# A minibinder on a Pseudomonas helix-turn-helix protein

The binder covers a largely hydrophobic, mostly helical surface of a Pseudomonas helix-turn-helix domain-containing protein. The target's first helix forms one side, its last helix forms the other, and a short stretch from mid-chain closes the rim. Every structure and outcome here comes from computation, not from experiment.

Target sequence: MSKLVRLTHACLSEIITLSPPYNPLEKLSTREVEVLKWVADGKTGEVIGKVLCVTERTVTHHTVNIMQKLNATNKTAAAVKAALLGII

Starting binder, with 72 residues: SDSVRRVAELIFEALSRFIRRGVSIREAISYVRREFREEDDPDPRIADAFLSLIEDNPEALKVAEKFARALQ

In silico complex, binder last:
Amino acid sequence: MSKLVRLTHACLSEIITLSPPYNPLEKLSTREVEVLKWVADGKTGEVIGKVLCVTERTVTHHTVNIMQKLNATNKTAAAVKAALLGII
Amino acid sequence: SDSVRRVAELIFEALSRFIRRGVSIREAISYVRREFREEDDPDPRIADAFLSLIEDNPEALKVAEKFARALQ
């Protein structure tokens, strides 16, 4: 594993310990995790809806719940936090 | 996800480049944010969210600077 990869991952681990604790009683549902993985991949709600065979409105519903659970101001920030926490 | 981790790796590589030139960590973040805003890959929204996570927390800023310097 390259020096870049090792140091980046060590940095991420330290940064995540500085964040407010994730509340495990508000775990993301399986569907929420699926939605968030596609958000982290840069996909729009329309595309996510097509991939998951749900409406874009349903995708939005999931992202609002995800943002509340992760205390994030937008879906992209939620995806970054989840990746750092190892949830996705 | 692999996408966010790849963005983080690109960000730290870029931060290290600017810090090597003698700029502060806050200046380096500003330059990196501008560099990535003009590109599709990495996703500029993910890059901006990551940089803001670091920039908005003084302790995270110190950690990021430590690791960017270690990469040199």

Each round is compared with the best design so far. Substituted positions always belong to the binder.

## Along the target's first helix

Problem: Is p.Glu9Pro + p.Glu13Arg likely to strengthen binding?

Solution: No, it probably weakens it greatly, and no reliable pose emerges. Both binder glutamates originally rest on target Leu4, and Glu9 also touches target Thr8 and hydrogen-bonds to His9. Proline may break the helix that presents them.

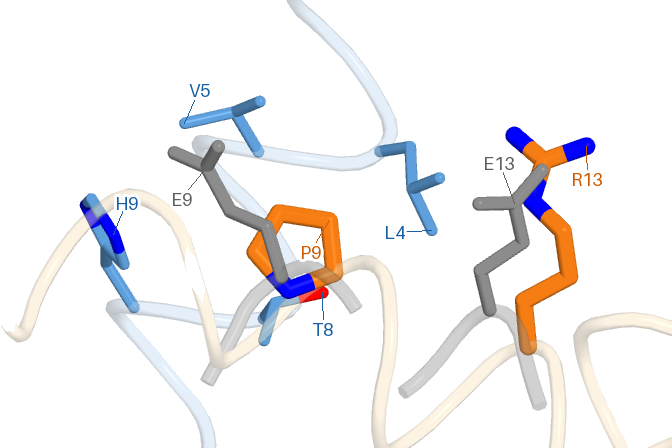
Substitutions p.Glu9Pro + p.Glu13Arg near target Leu4, Thr8 and His9, with old side chains gray, new ones orange and target residues blue. Throughout, dashed lines are the polar contacts of just the one model drawn; some don't hold up in repeat predictions, and the text doesn't count them.

Problem: What net effect is predicted for p.Ala8Tyr + p.Phe50Leu + p.Phe67Arg?

Solution: A large loss, with no dependable placement of the binder. Binder Ala8 and Phe50 normally meet target Leu12, while Phe67 lies across target Leu7, Ala10, Cys11 and Glu14. Crowding at position 8 or charge on that mostly nonpolar bed could be responsible.

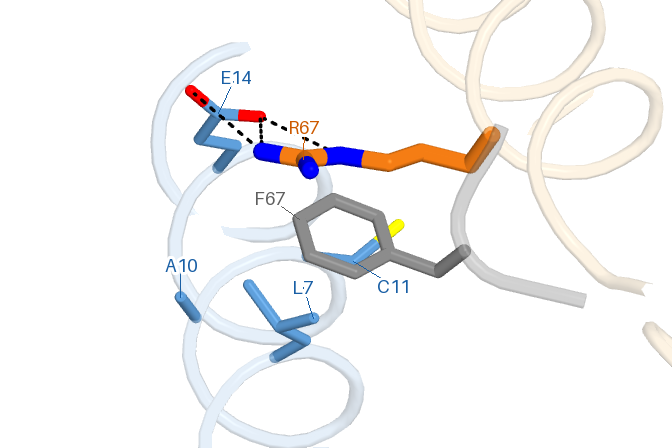
Substitution p.Phe67Arg beside target Leu7, Ala10, Cys11 and Glu14.

Problem: Do the predictions recommend p.Glu9Arg + p.Glu59Leu + p.Phe67Tyr?

Solution: It is optional, as modelled binding seems unaffected, so we leave it out. Binder Tyr67 preserves the ring's packing and adds a hydrogen bond to target Glu14. Binder Arg9 gives up target Leu4 and His9 but reaches Val5, and binder Leu59 stays on target Leu18. Gains and losses may cancel.

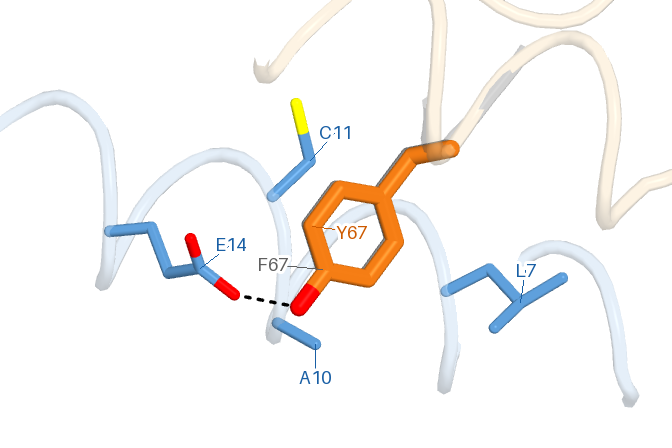
Substitution p.Phe67Tyr beside target Leu7, Ala10, Cys11 and Glu14.

Problem: Does p.Glu9Asn + p.Phe12Tyr + p.Gln72Leu make a better or a worse predicted binder?

Solution: A far worse one, whose pose is uncertain. Binder Phe12 ordinarily sits against target Thr8 and Cys11, where an added hydroxyl might be poorly accommodated. Shortening binder Glu9 could also cost packing, whereas Gln72 only grazes target Lys3.

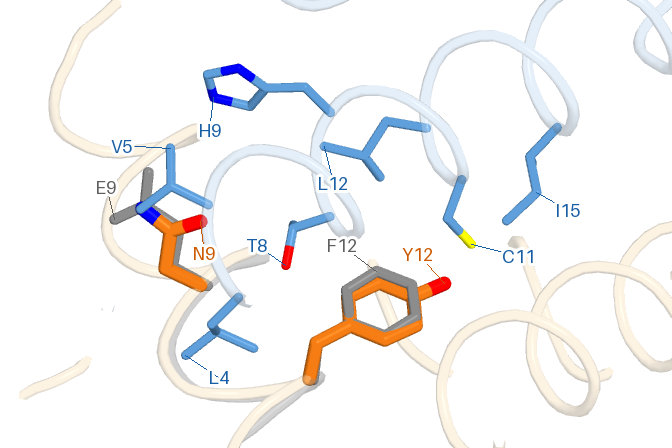
Substitutions p.Glu9Asn + p.Phe12Tyr near target Leu4, Thr8, His9 and Cys11.

## Across to the rim and the last helix

Problem: Would p.Val4Lys + p.Ala64Arg + p.Lys66Glu be expected to give the target a stronger partner?

Solution: No, a much weaker one, with no trustworthy pose. Lysine may put charge where binder Val4 meets target Ala40 and Ala83. Reversing binder Lys66 removes the positive half of a salt bridge with target Glu14, and Arg64 may crowd target Cys11.

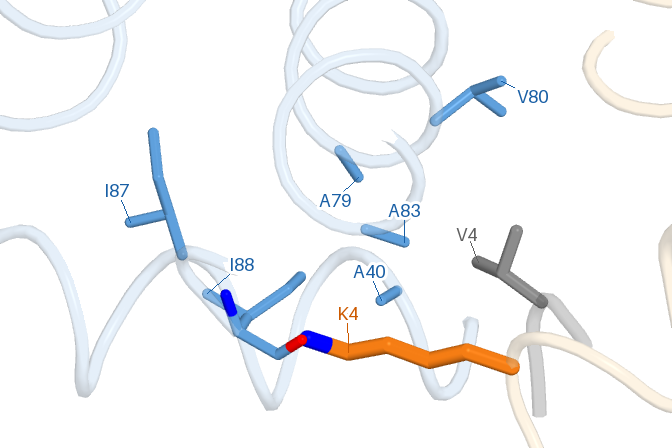
Substitution p.Val4Lys near target Ala40, Val80 and Ala83, with the variant laid onto the earlier pose.

Problem: Does p.Phe12Val + p.Arg45Lys + p.Phe67Lys sacrifice predicted binding strength?

Solution: Yes, heavily, and the binder cannot be placed with confidence. Two rings that cover target Cys11 disappear together, plausibly stripping away hydrophobic contact. Binder Arg45, which hydrogen-bonds to the backbone of target Gly42, also changes.

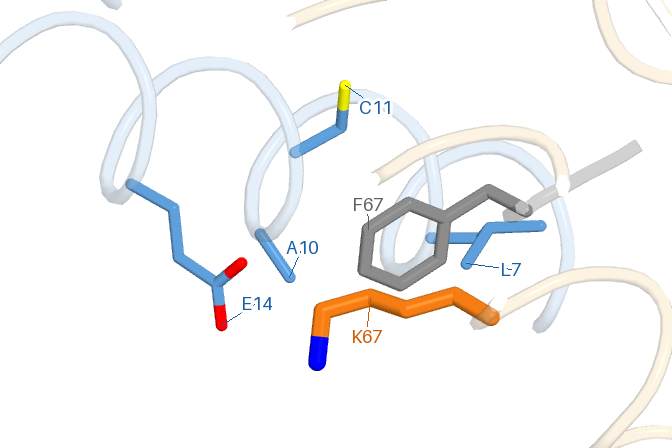
Substitution p.Phe67Lys beside target Leu7, Ala10, Cys11 and Glu14.

Problem: Is p.Val4Ile + p.Leu53Tyr likely to strengthen binding?

Solution: Yes, likely, and it becomes the best design so far. Binder Ile4 keeps target Ala83 and trades Ala40 for Val80. Where binder Leu53 merely brushes the last helix, Tyr53 packs against target Lys81 and Leu84. Binder Ser1 also gains a hydrogen bond to target Asp41. The larger side chains may fill spare room, though neither is tested alone.

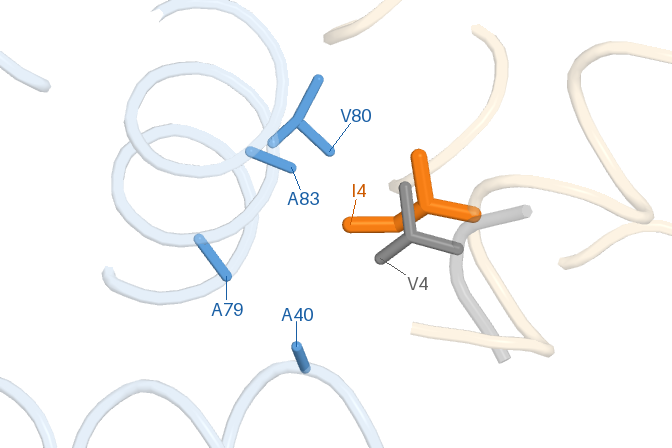
Substitution p.Val4Ile near target Ala40, Ala79, Val80 and Ala83.

Problem: What is the computed net effect of p.Ser3Gly + p.Ile54Thr + p.Leu71Phe?

Solution: A large loss, leaving no credible pose. Binder Ser3 and Ile54 have only glancing contacts, but Leu71 nestles among target Lys3, Leu4 and Leu7. A ring may fit badly there, or glycine and threonine may loosen the binder's helices.

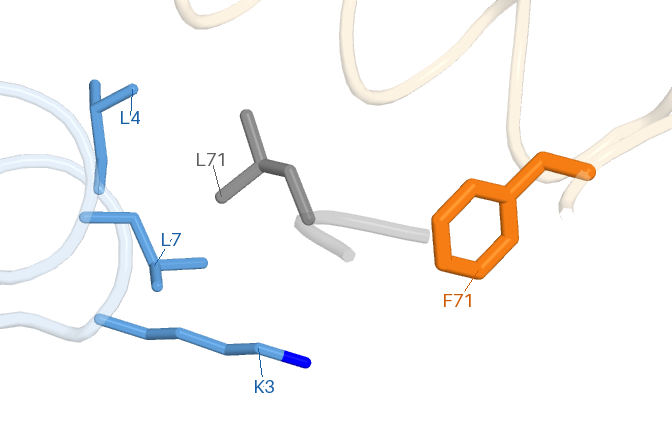
Substitution p.Leu71Phe near target Lys3, Leu4 and Leu7, with the variant laid onto the earlier pose.

Problem: Should p.Ser3Arg + p.Arg45Asp + p.Glu59Arg go forward?

Solution: Yes, it seems to boost modelled binding, and we keep all three. Binder Arg3 reaches further than serine, hydrogen-bonding to the backbone of target Ala40 and lying against Asp41, whose charge should suit it. Binder Arg59 rests more fully on target Leu18, while Asp45 retains target Thr76. Elsewhere, binder Tyr53 and Arg5 gain hydrogen bonds to target Ser19 and His9 respectively, although Ser1 and Glu9 lose theirs.

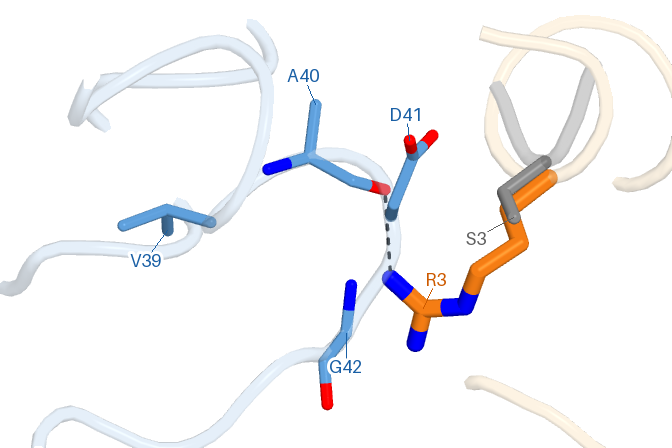
Substitution p.Ser3Arg beside target Val39, Ala40, Asp41 and Gly42.

## The central patch and its polar edges

Problem: Would you predict a better or a worse binder from p.Ile4Val + p.Val63Thr + p.Phe67His?

Solution: A worse one. Binder Val4 hardly reaches target Val80, and Arg3 loses its backbone bond. Binder Thr63 keeps its neighbours, and His67 hydrogen-bonds to target Glu14 and the Leu7 backbone. These new bonds may not repay the lost hydrophobic packing.

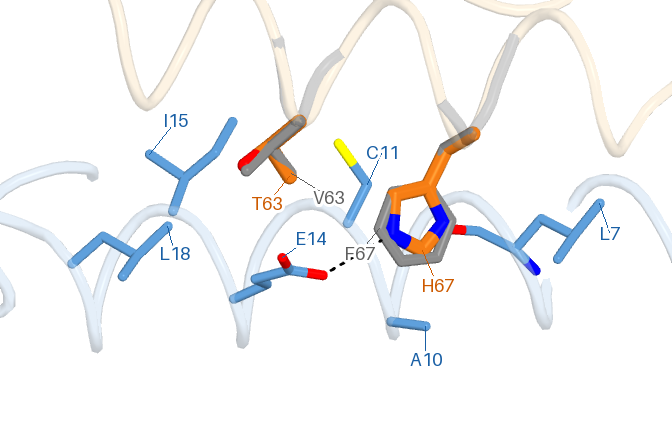
Substitutions p.Phe67His + p.Val63Thr near target Leu7, Cys11, Glu14 and Ile15.

Problem: Does p.Glu9Asp + p.Ile46Met + p.Ala64Gly offer a stronger partner in the model?

Solution: No, a weaker one. Binder Asp9 hydrogen-bonds to target His9 but leaves Leu4 and Thr8, and binder Arg5 loses its hold on that histidine. Binder Met46 adds target Thr76, yet Ile4 slips off target Val80. Glycine, which makes no lasting contact, may also weaken its helix.

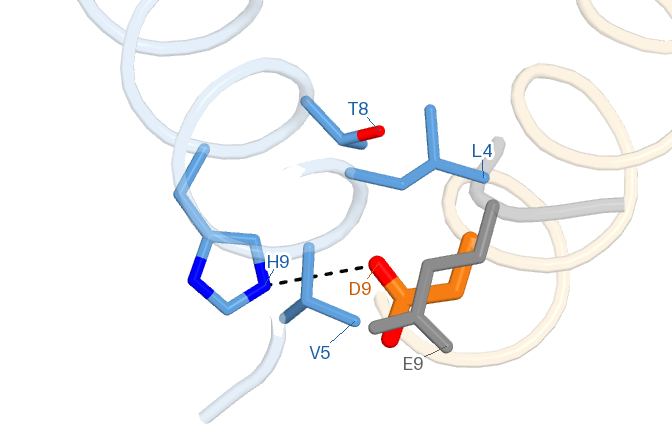
Substitution p.Glu9Asp near target Leu4, Val5, Thr8 and His9.

Problem: Is p.Arg3Tyr + p.Glu9Phe + p.Arg59Met expected to sacrifice binding strength?

Solution: Yes, a great deal by prediction. Binder Tyr3 lacks arginine's bond to the target Ala40 backbone, and Met59 scarcely meets target Leu18. Binder Phe9 does pack against target Leu4 and Val5, but that apparently cannot offset the loosened edges.

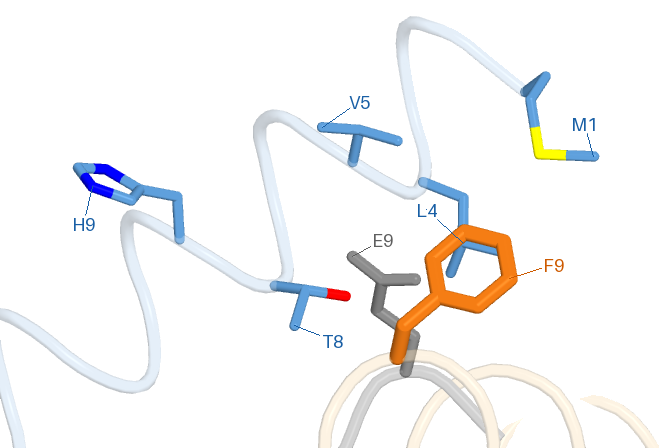
Substitution p.Glu9Phe near target Leu4, Val5, Thr8 and His9.

Problem: Is p.Phe12Leu + p.Glu35Asp likely to strengthen binding?

Solution: No, it is probably neutral and is not adopted. Binder Leu12 keeps target Thr8 and exchanges Cys11 for Leu7, suggesting that a ring is dispensable here. Position 35 has no stable target contact either way, and binder Arg5 loses its bond to target His9.

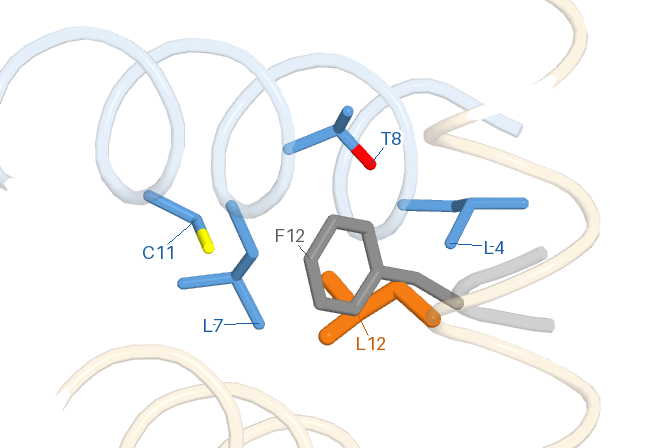
Substitution p.Phe12Leu near target Leu4, Leu7, Thr8 and Cys11.

## Around the target's last helix

Problem: What net change do we predict for p.Glu9Asp + p.Tyr53Phe + p.Ala64Leu?

Solution: A net loss. Binder Phe53 still lies on target Lys81 and Leu84 but has no hydroxyl for Ser19. Binder Asp9 again gives up packing, and Leu64 gains no grip on target Cys11. Either the missing hydroxyl or the shorter acid could explain the decline.

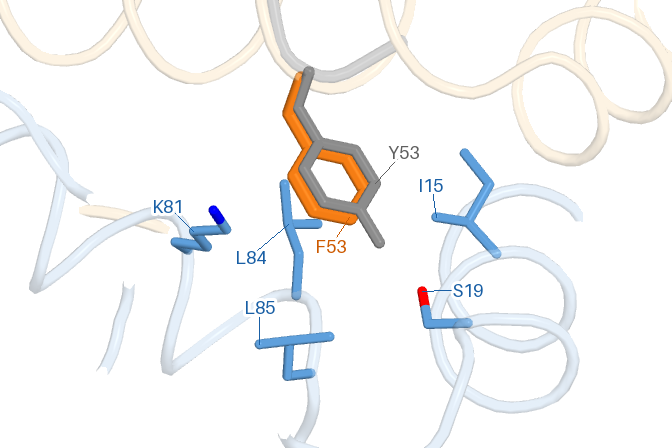
Substitution p.Tyr53Phe near target Ser19, Lys81 and Leu84.

Problem: Does p.Phe12Leu + p.Glu35Asp + p.Ile46Val deserve a place in the design?

Solution: Yes, it seems to improve computed binding, and all three are kept. The first two together were neutral, which points to Val46, at least in this background. It touches target Thr76 where isoleucine touched Val80. The smaller side chain may let the binder settle toward the rim, since binder Ser1, Arg3 and Ile4 gain contacts with target Asp41, Val39 and Ala40 respectively.

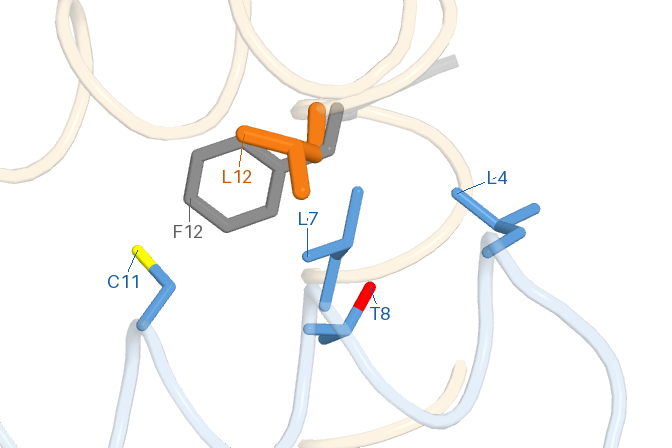
Substitution p.Phe12Leu beside target Leu4, Leu7, Thr8 and Cys11.

Problem: Is the modelled binder better or worse with p.Ile4Leu + p.Asp45Gln + p.Val46Phe?

Solution: Far worse, and its pose shifts. Binder Leu4 moves from target Ala40 and Val80 to Ala83 and Ile88. Binder Gln45 and Phe46 both leave target Thr76, and Ser1 loses the rim. The bulky ring, now on target Val80 and Ala83, may push the binder out of register.

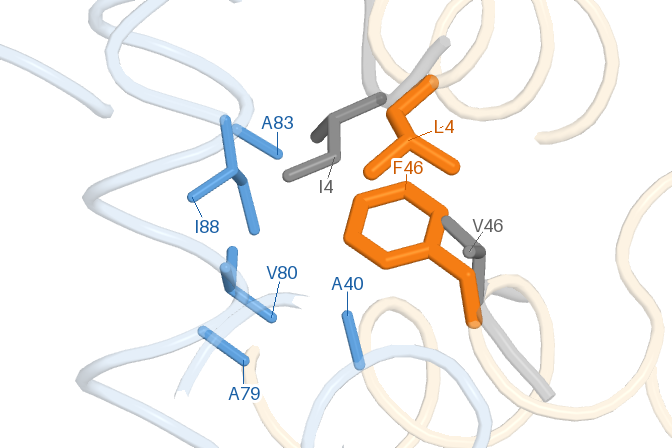
Substitutions p.Ile4Leu + p.Val46Phe near target Ala40, Val80, Ala83 and Ile88, with the old binder laid onto the new pose.

Problem: Would p.Phe50Met + p.Ala60Ile + p.Lys66Arg give the target a stronger predicted partner?

Solution: No, an equivalent one, so we pass it over. Binder Arg66 preserves the salt bridge to target Glu14, and Ile60 stays on target Ile15. Binder Met50 keeps target Val80 but loses Leu12 and Leu84, while binder Arg59 and Val63 also shed packing. The contacts do not explain why this costs so little.

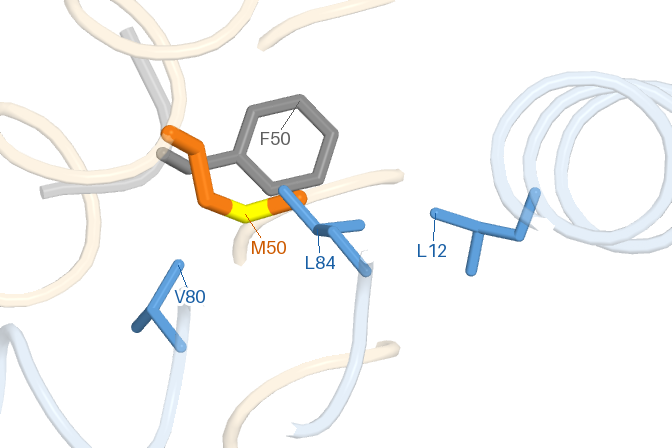
Substitution p.Phe50Met near target Leu12, Val80 and Leu84.

## The whole interface

The overall best carries p.Ser3Arg + p.Val4Ile + p.Phe12Leu + p.Glu35Asp + p.Arg45Asp + p.Ile46Val + p.Leu53Tyr + p.Glu59Arg. It is predicted to bind far better than the start, with a confidently modelled interface.

Final binder: SDRIRRVAELILEALSRFIRRGVSIREAISYVRRDFREEDDPDPDVADAFLSYIEDNPRALKVAEKFARALQ

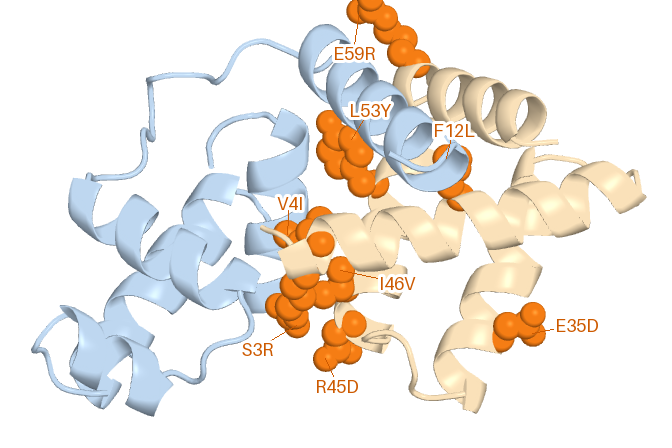
The final complex, with the target pale blue, the binder pale orange and side chains that differ from the start as orange spheres.

What does this target want? Against its first helix, the predictions favor nonpolar packing from binder Ala8, Leu12, Val63 and Leu71, with phenylalanine or tyrosine at 67. They also favor a positive residue at 66 for target Glu14 and arginine's reach at 59 toward target Leu18.

Along the last helix and rim, they favor binder Ile4 on target Ala40 and Val80, a compact Val46, a hydrophobic residue at 50, Tyr53 bridging to target Ser19, and Arg3 beside target Asp41.

They argue against charge at binder positions 4 and 67, bulk at 46, an acid at 66, short side chains at 9, and proline or glycine within the helices. These substitutions all came in combinations, so each warning remains an inference.